Side-chain edits in a minibinder against a bacterial nucleotidyl transferase domain

The surface this binder covers runs from a leucine-bearing helix, across a strand and its neighbouring loop, to a second helix with aromatic and acidic side chains. It belongs to a bacterial polymerase nucleotidyl transferase domain-containing protein, and the binder is a helical minibinder of 89 residues. All structures and binding effects here are computed, not measured, and may be mistaken.

Target sequence: MPDILTIKNIVEPIARLYGVKRLYLFGSYAKGTADEKSDIDLLVEKGKPMSLLKLSGMRQMVEEALNISVDLVTTTGIEEEFQREIEGTEILLYEE

Starting binder: SPAADFLKKLAGAGPLEDITLEDVLKILQKKYGNNDKAIISVLKAASRGLHSGEFEGKYSPEALRKIKIFVDLALRNMKIIHRRRKRAQ

Each variant is made from the best design so far, called the parent, and compared with it. Edits are always to the binder.

1. What happens when Val24Ile in helix 2 is paired with Leu73Val in helix 4? Predicted binding is much weaker. In the parent, Leu73 rests against the target's Leu52 and Leu55, while Val24 only grazes Leu52. The variant has no reliable pose. A shorter side chain at 73 may fail to reach those leucines, but either edit could be responsible.

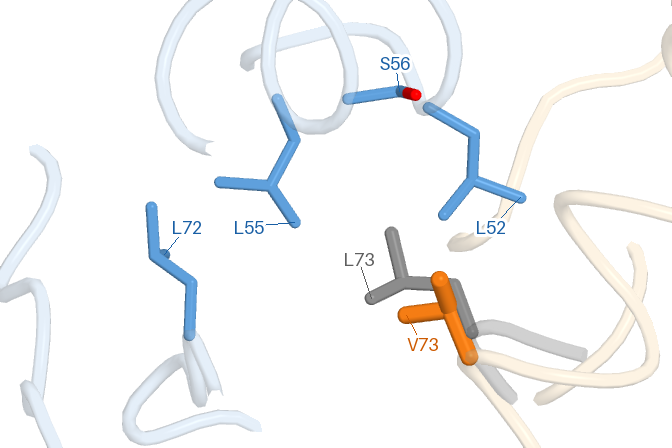
Leu73Val laid onto the parent's pose, with the old side chain gray, the new one orange, and target Leu52, Leu55, Ser56 and Leu72 blue. Only one of the repeated predictions is pictured each time, with dashes for its possible hydrogen bonds; some don't hold up in repeat predictions, and the text doesn't count them.

2. How does Phe70Met, which trades a ring for a flexible chain in helix 4, fare? Computed binding goes down sharply. Phe70 lies against the target's Leu52 and Leu53. Methionine is also hydrophobic, so that property alone seems insufficient here, although the variant cannot be placed well enough to show why.

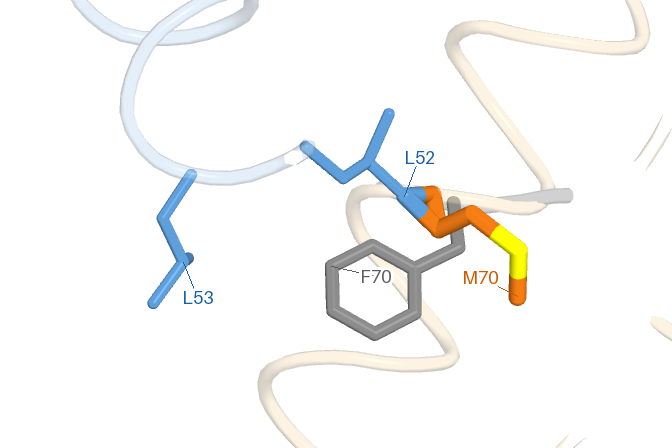
Phe70Met beside target Leu52 and Leu53.

3. Do the charge-preserving helix 4 edits Arg76Lys and Arg84Lys matter? Predicted affinity is about the same. Lys76 keeps the salt bridge to the target's Asp71, and Lys84 still meets its Phe26 and Phe82 while adding Glu85. Each lysine also sits near a positive target residue, Arg59 and Lys31 respectively, which may offset any gain.

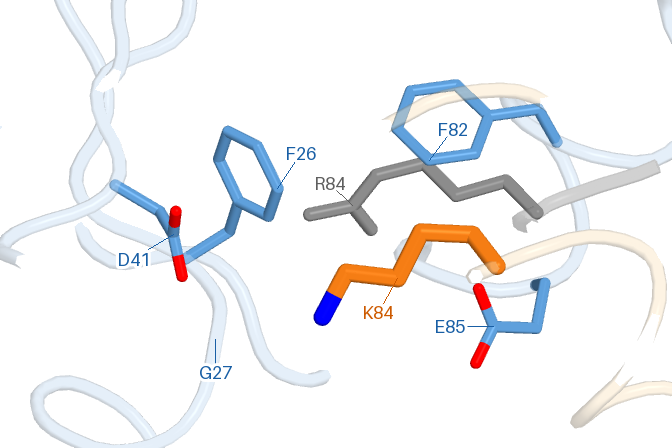
Arg84Lys, with the parent laid onto the new pose, near target Phe26, Phe82 and Glu85.

4. What does Leu21Ser do in helix 2? It is predicted to weaken binding greatly. Leu21 is one of several hydrophobic binder residues gathered around the target's Leu52. A small, polar serine probably leaves that cluster incomplete, though no dependable pose emerges to confirm it.

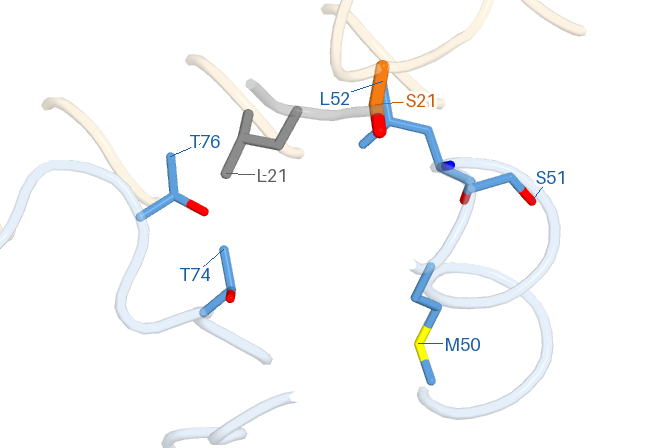
Leu21Ser laid onto the parent's pose, near target Leu52, Thr74 and Thr76.

5. And Thr20Gln, in the loop just before that helix? Computed binding hardly moves. Thr20 brushes the target's Met50, Ser51 and Leu52, whereas the longer glutamine settles against its Pro49. An added contact does not necessarily bring an advantage.

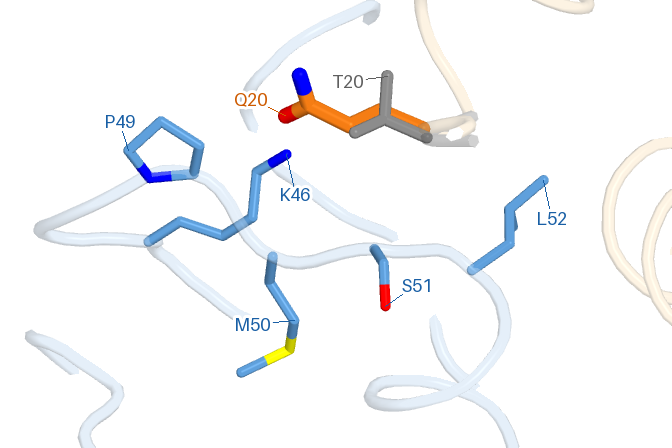
Thr20Gln with target Pro49, Met50, Ser51 and Leu52.

6. Does shortening an acid in the same loop, with Glu17Asp, make a difference? The variant is level with the parent by the score. Glu17 skims the target's Ser51 and Leu53, and Asp17 sits more firmly against Leu53 with the same charge.

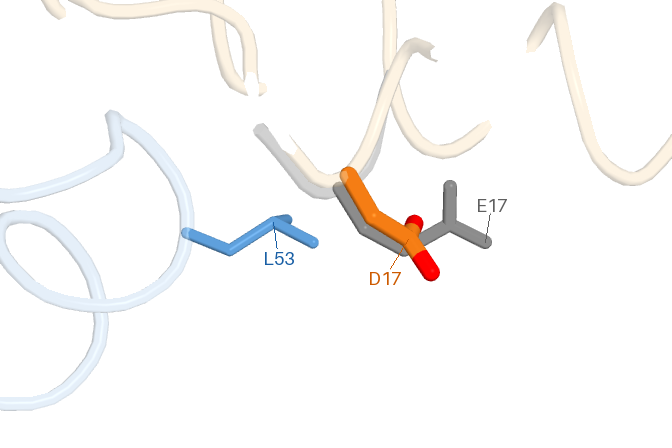
Glu17Asp next to target Leu53.

7. What about Phe70Ile, which puts a branched aliphatic side chain in helix 4? Predicted affinity is far lower. The ring that covered the target's Leu52 and Leu53 is gone, and the binder's placement becomes uncertain. In this parent, the smaller side chain apparently cannot stand in for it.

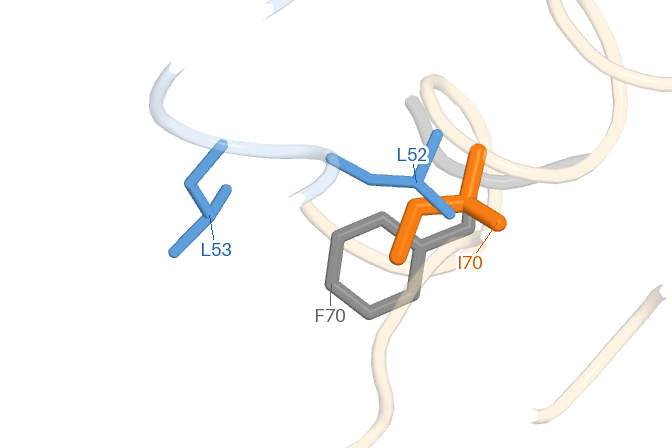
Phe70Ile laid onto the parent's pose, by target Leu52 and Leu53.

8. What comes of two methionines, Leu16Met in the loop and Arg83Met in helix 4? Predicted binding is essentially unchanged. Either residue at 16 only grazes the target's Leu53, and neither residue at 83 holds a lasting contact. Elsewhere, binder Glu17 gains a backbone hydrogen bond to target Ser51, while binder Leu73 loses touch with target Leu55.

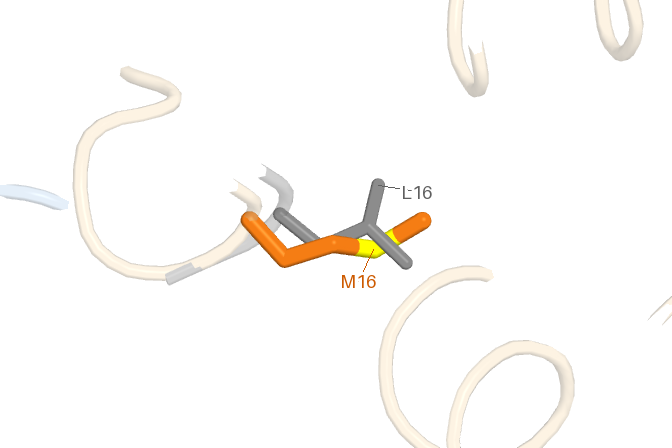
Leu16Met, with no target residue close enough to draw.

9. How does a larger ring, from Phe70Trp, compare? It is far inferior by the score. Tryptophan may be too bulky for the spot that phenylalanine occupies on the target's Leu52 and Leu53, but without a trustworthy pose this remains a guess.

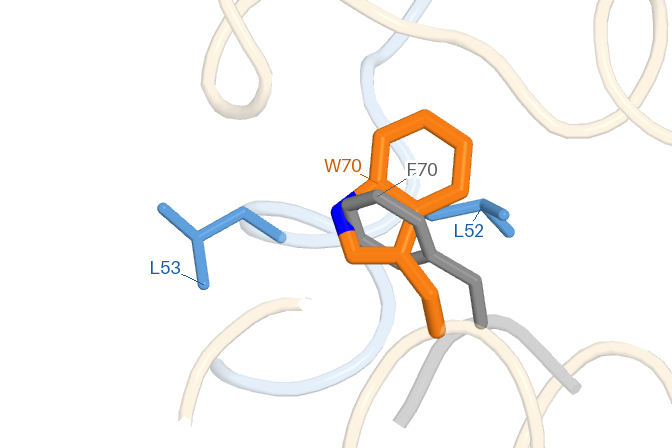
Phe70Trp alongside target Leu52 and Leu53.

10. Does removing a loop charge with Asp18Met change anything? Computed binding stays about where it was. Both side chains make only glancing contact with the target's Ser51, which suggests that this position contributes little to the interface.

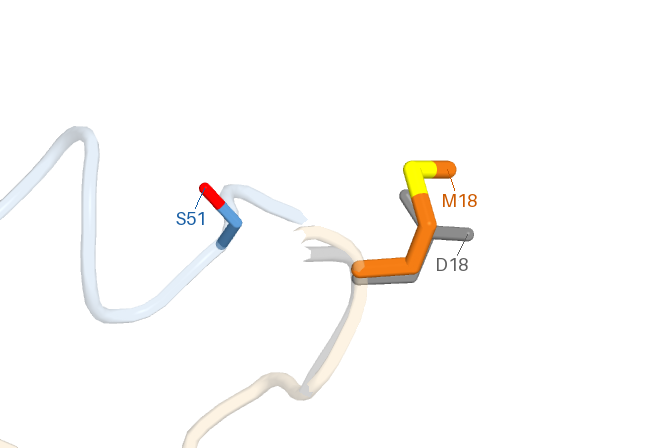
Asp18Met near target Ser51.

11. What follows from trimming helix 2 with Val24Ala? Predicted binding is weaker, and the variant finds no convincing pose. Val24 has only a faint contact with the target's Leu52, which hardly explains the loss. It may instead support the binder's own packing behind the interface.

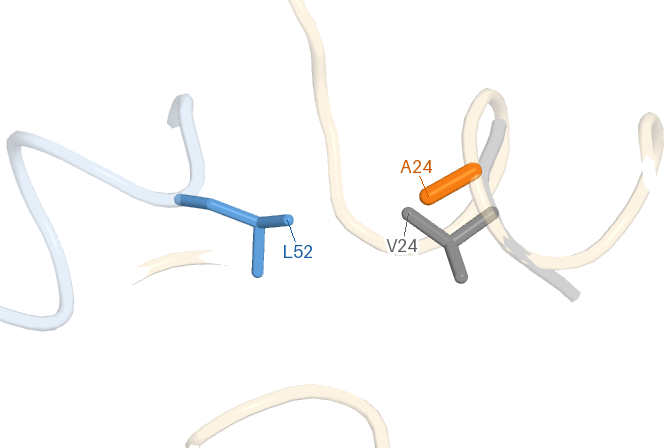
Val24Ala with target Leu52.

12. What is the effect of Arg76Ser, which takes a long, charged side chain off helix 4? Predicted affinity is roughly unchanged. The salt bridge to the target's Asp71 dwindles to a light touch, and binder Arg84 leaves target Phe26. That bridge therefore looks dispensable.

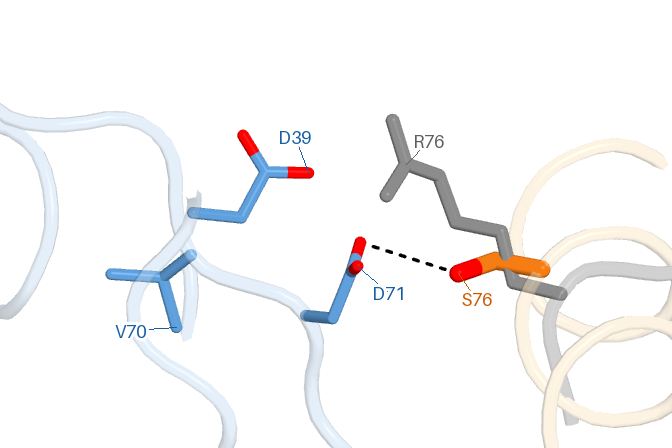
Arg76Ser near target Asp39, Val70 and Asp71.

13. What if Leu73Glu places a charge in helix 4? Computed binding goes up, and this variant becomes the parent. Glu73 keeps leucine's contacts with the target's Leu52 and Leu55, adds Ser56, and forms a salt bridge with Arg59. Its carbon stem probably serves the hydrophobic patch while its tip pairs with the charge at the edge. Elsewhere, binder Glu17 gains a backbone hydrogen bond to target Ser51, and binder Arg87 a salt bridge to target Glu85. The binder's Leu21 and Arg84 lose their packing against target Leu52 and Phe82, respectively.

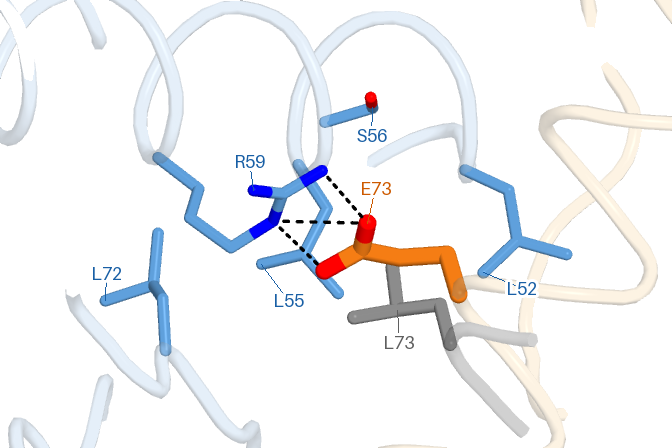
Leu73Glu among target Leu52, Leu55, Ser56 and Arg59.

14. With Glu73 in place, how does Phe70Lys fare? Predicted binding is much weaker, and the pose is unresolved. Phe70 still lies on the target's Leu52 and Leu53 in the parent. Those leucines offer a charged amine no partner, so burying one there is likely to be costly.

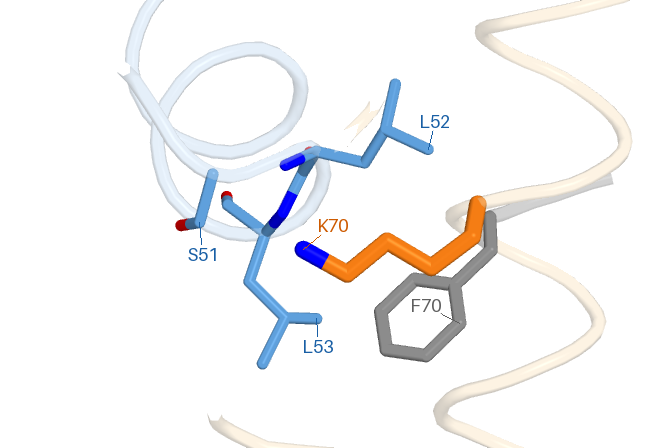
Phe70Lys laid onto the parent's pose, near target Ser51, Leu52 and Leu53.

15. And what does Phe70Ile do in this parent? Predicted affinity is higher, and the edit is carried forward. Ile70 meets the target's Leu52 and Leu53 as the ring did, and binder Arg84 regains target Phe82. Only Glu73 separates this design from variant 7, so the effect of isoleucine depends on position 73. Perhaps the salt bridge steadies the helix enough for a smaller side chain to fit well.

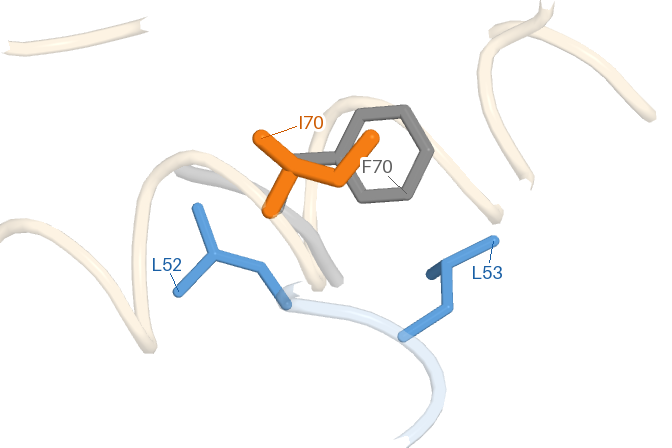
Phe70Ile against target Leu52 and Leu53.

16. What do Arg84Leu and Arg87Gly do together near the end of helix 4? They are predicted to strengthen binding, and both join the parent. Leu84 keeps arginine's contacts with the target's Phe82 and Glu85. Gly87 gives up the salt bridge to Glu85, now scarcely touching it, but also removes a positive charge near the target's Lys31. Less repulsion or a more hydrophobic partner for Phe82 could explain the gain, and the two edits cannot be separated.

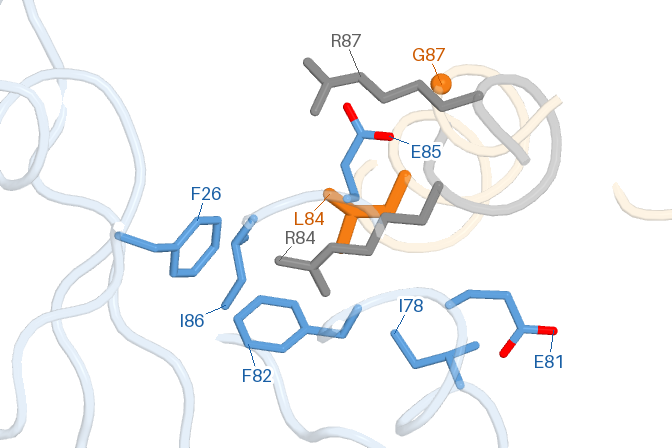
Arg84Leu and Arg87Gly with target Phe26, Ile78, Glu81, Phe82 and Glu85.

17. How does Leu25Thr in helix 2 combine with Glu73Trp in helix 4? Computed binding goes down steeply. Trp73 covers the same target residues as glutamate, plus Leu72, but loses the hydrogen bond to Ser56 and the salt bridge to Arg59. Thr25 drops a faint contact with target Thr76. Binder Ile70 also slips off target Leu53, and binder Arg76 moves from target Arg59 to pair with Asp71. The lost polar bonds are a plausible cause, though Leu25Thr may share the blame.

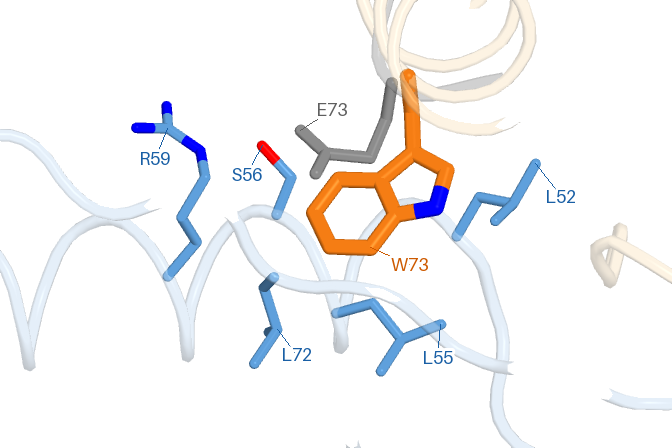
Glu73Trp among target Leu52, Leu55, Ser56, Arg59 and Leu72.

18. What happens when Ile69Glu adds another acid to helix 4? The variant is far inferior by the score and cannot be placed with confidence. Ile69 leans on the target's Leu53. A glutamate here probably spoils that hydrophobic contact without finding a charged partner like the one Glu73 has.

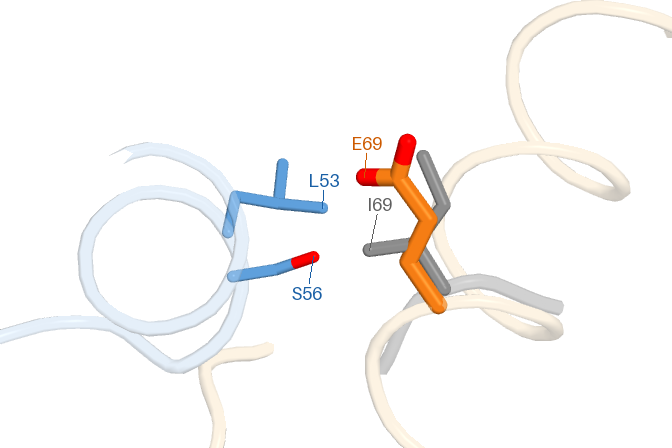
Ile69Glu laid onto the parent's pose, near target Leu53 and Ser56.

The best design overall is variant 16, which carries Phe70Ile, Leu73Glu, Arg84Leu and Arg87Gly. Its predicted binding is much stronger than that of the starting binder, and its interface is modelled with confidence.

Final binder: SPAADFLKKLAGAGPLEDITLEDVLKILQKKYGNNDKAIISVLKAASRGLHSGEFEGKYSPEALRKIKIIVDEALRNMKIIHRLRKGAQ

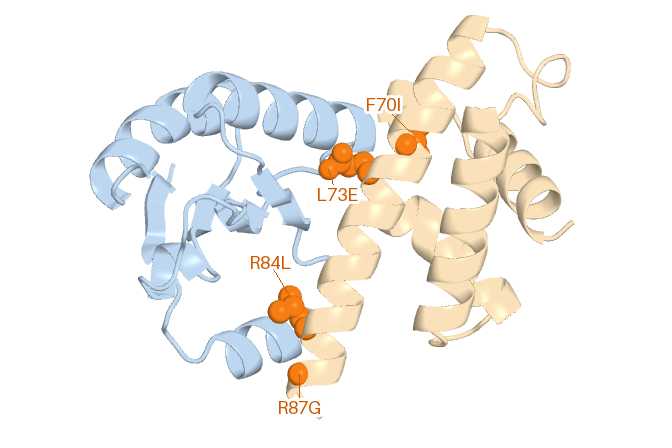
The whole final complex, with the target pale blue, the binder pale orange, and side chains that differ from the start as orange spheres.

The predictions favor a binder that gives the target's Leu52 and Leu53 hydrophobic partners and answers the nearby Arg59 with an acid. That means isoleucine at binder positions 69 and 70 together with glutamate at 73. With leucine at 73, phenylalanine is the best residue tried at 70. In helix 2, the predictions favor keeping Leu21, which ends up against target Thr74, and Val24. At the end of helix 4, they prefer Leu84 with Gly87 to the pair of arginines.

Several unedited binder residues also hold the modelled interface, though their importance is untested. Ile19 bonds backbone to backbone with target Leu52, Glu22 pairs with target Lys46, and Asn77 hydrogen-bonds to the target strand's backbone at Leu72 and Thr74. The binder's Ile80 and Ile81 cover the target's Val73 and Ile78.

Binder positions 16, 17, 18, 20, 76 and 83 tolerate the edits tried. The changes to avoid, by these predictions, are glutamate at 69, lysine at 70, small side chains at 21 or 24, and probably giving up the acid at 73 for more bulk. Methionine and tryptophan at 70 are also disfavored, at least alongside Leu73, so positions 70 and 73 are best chosen together.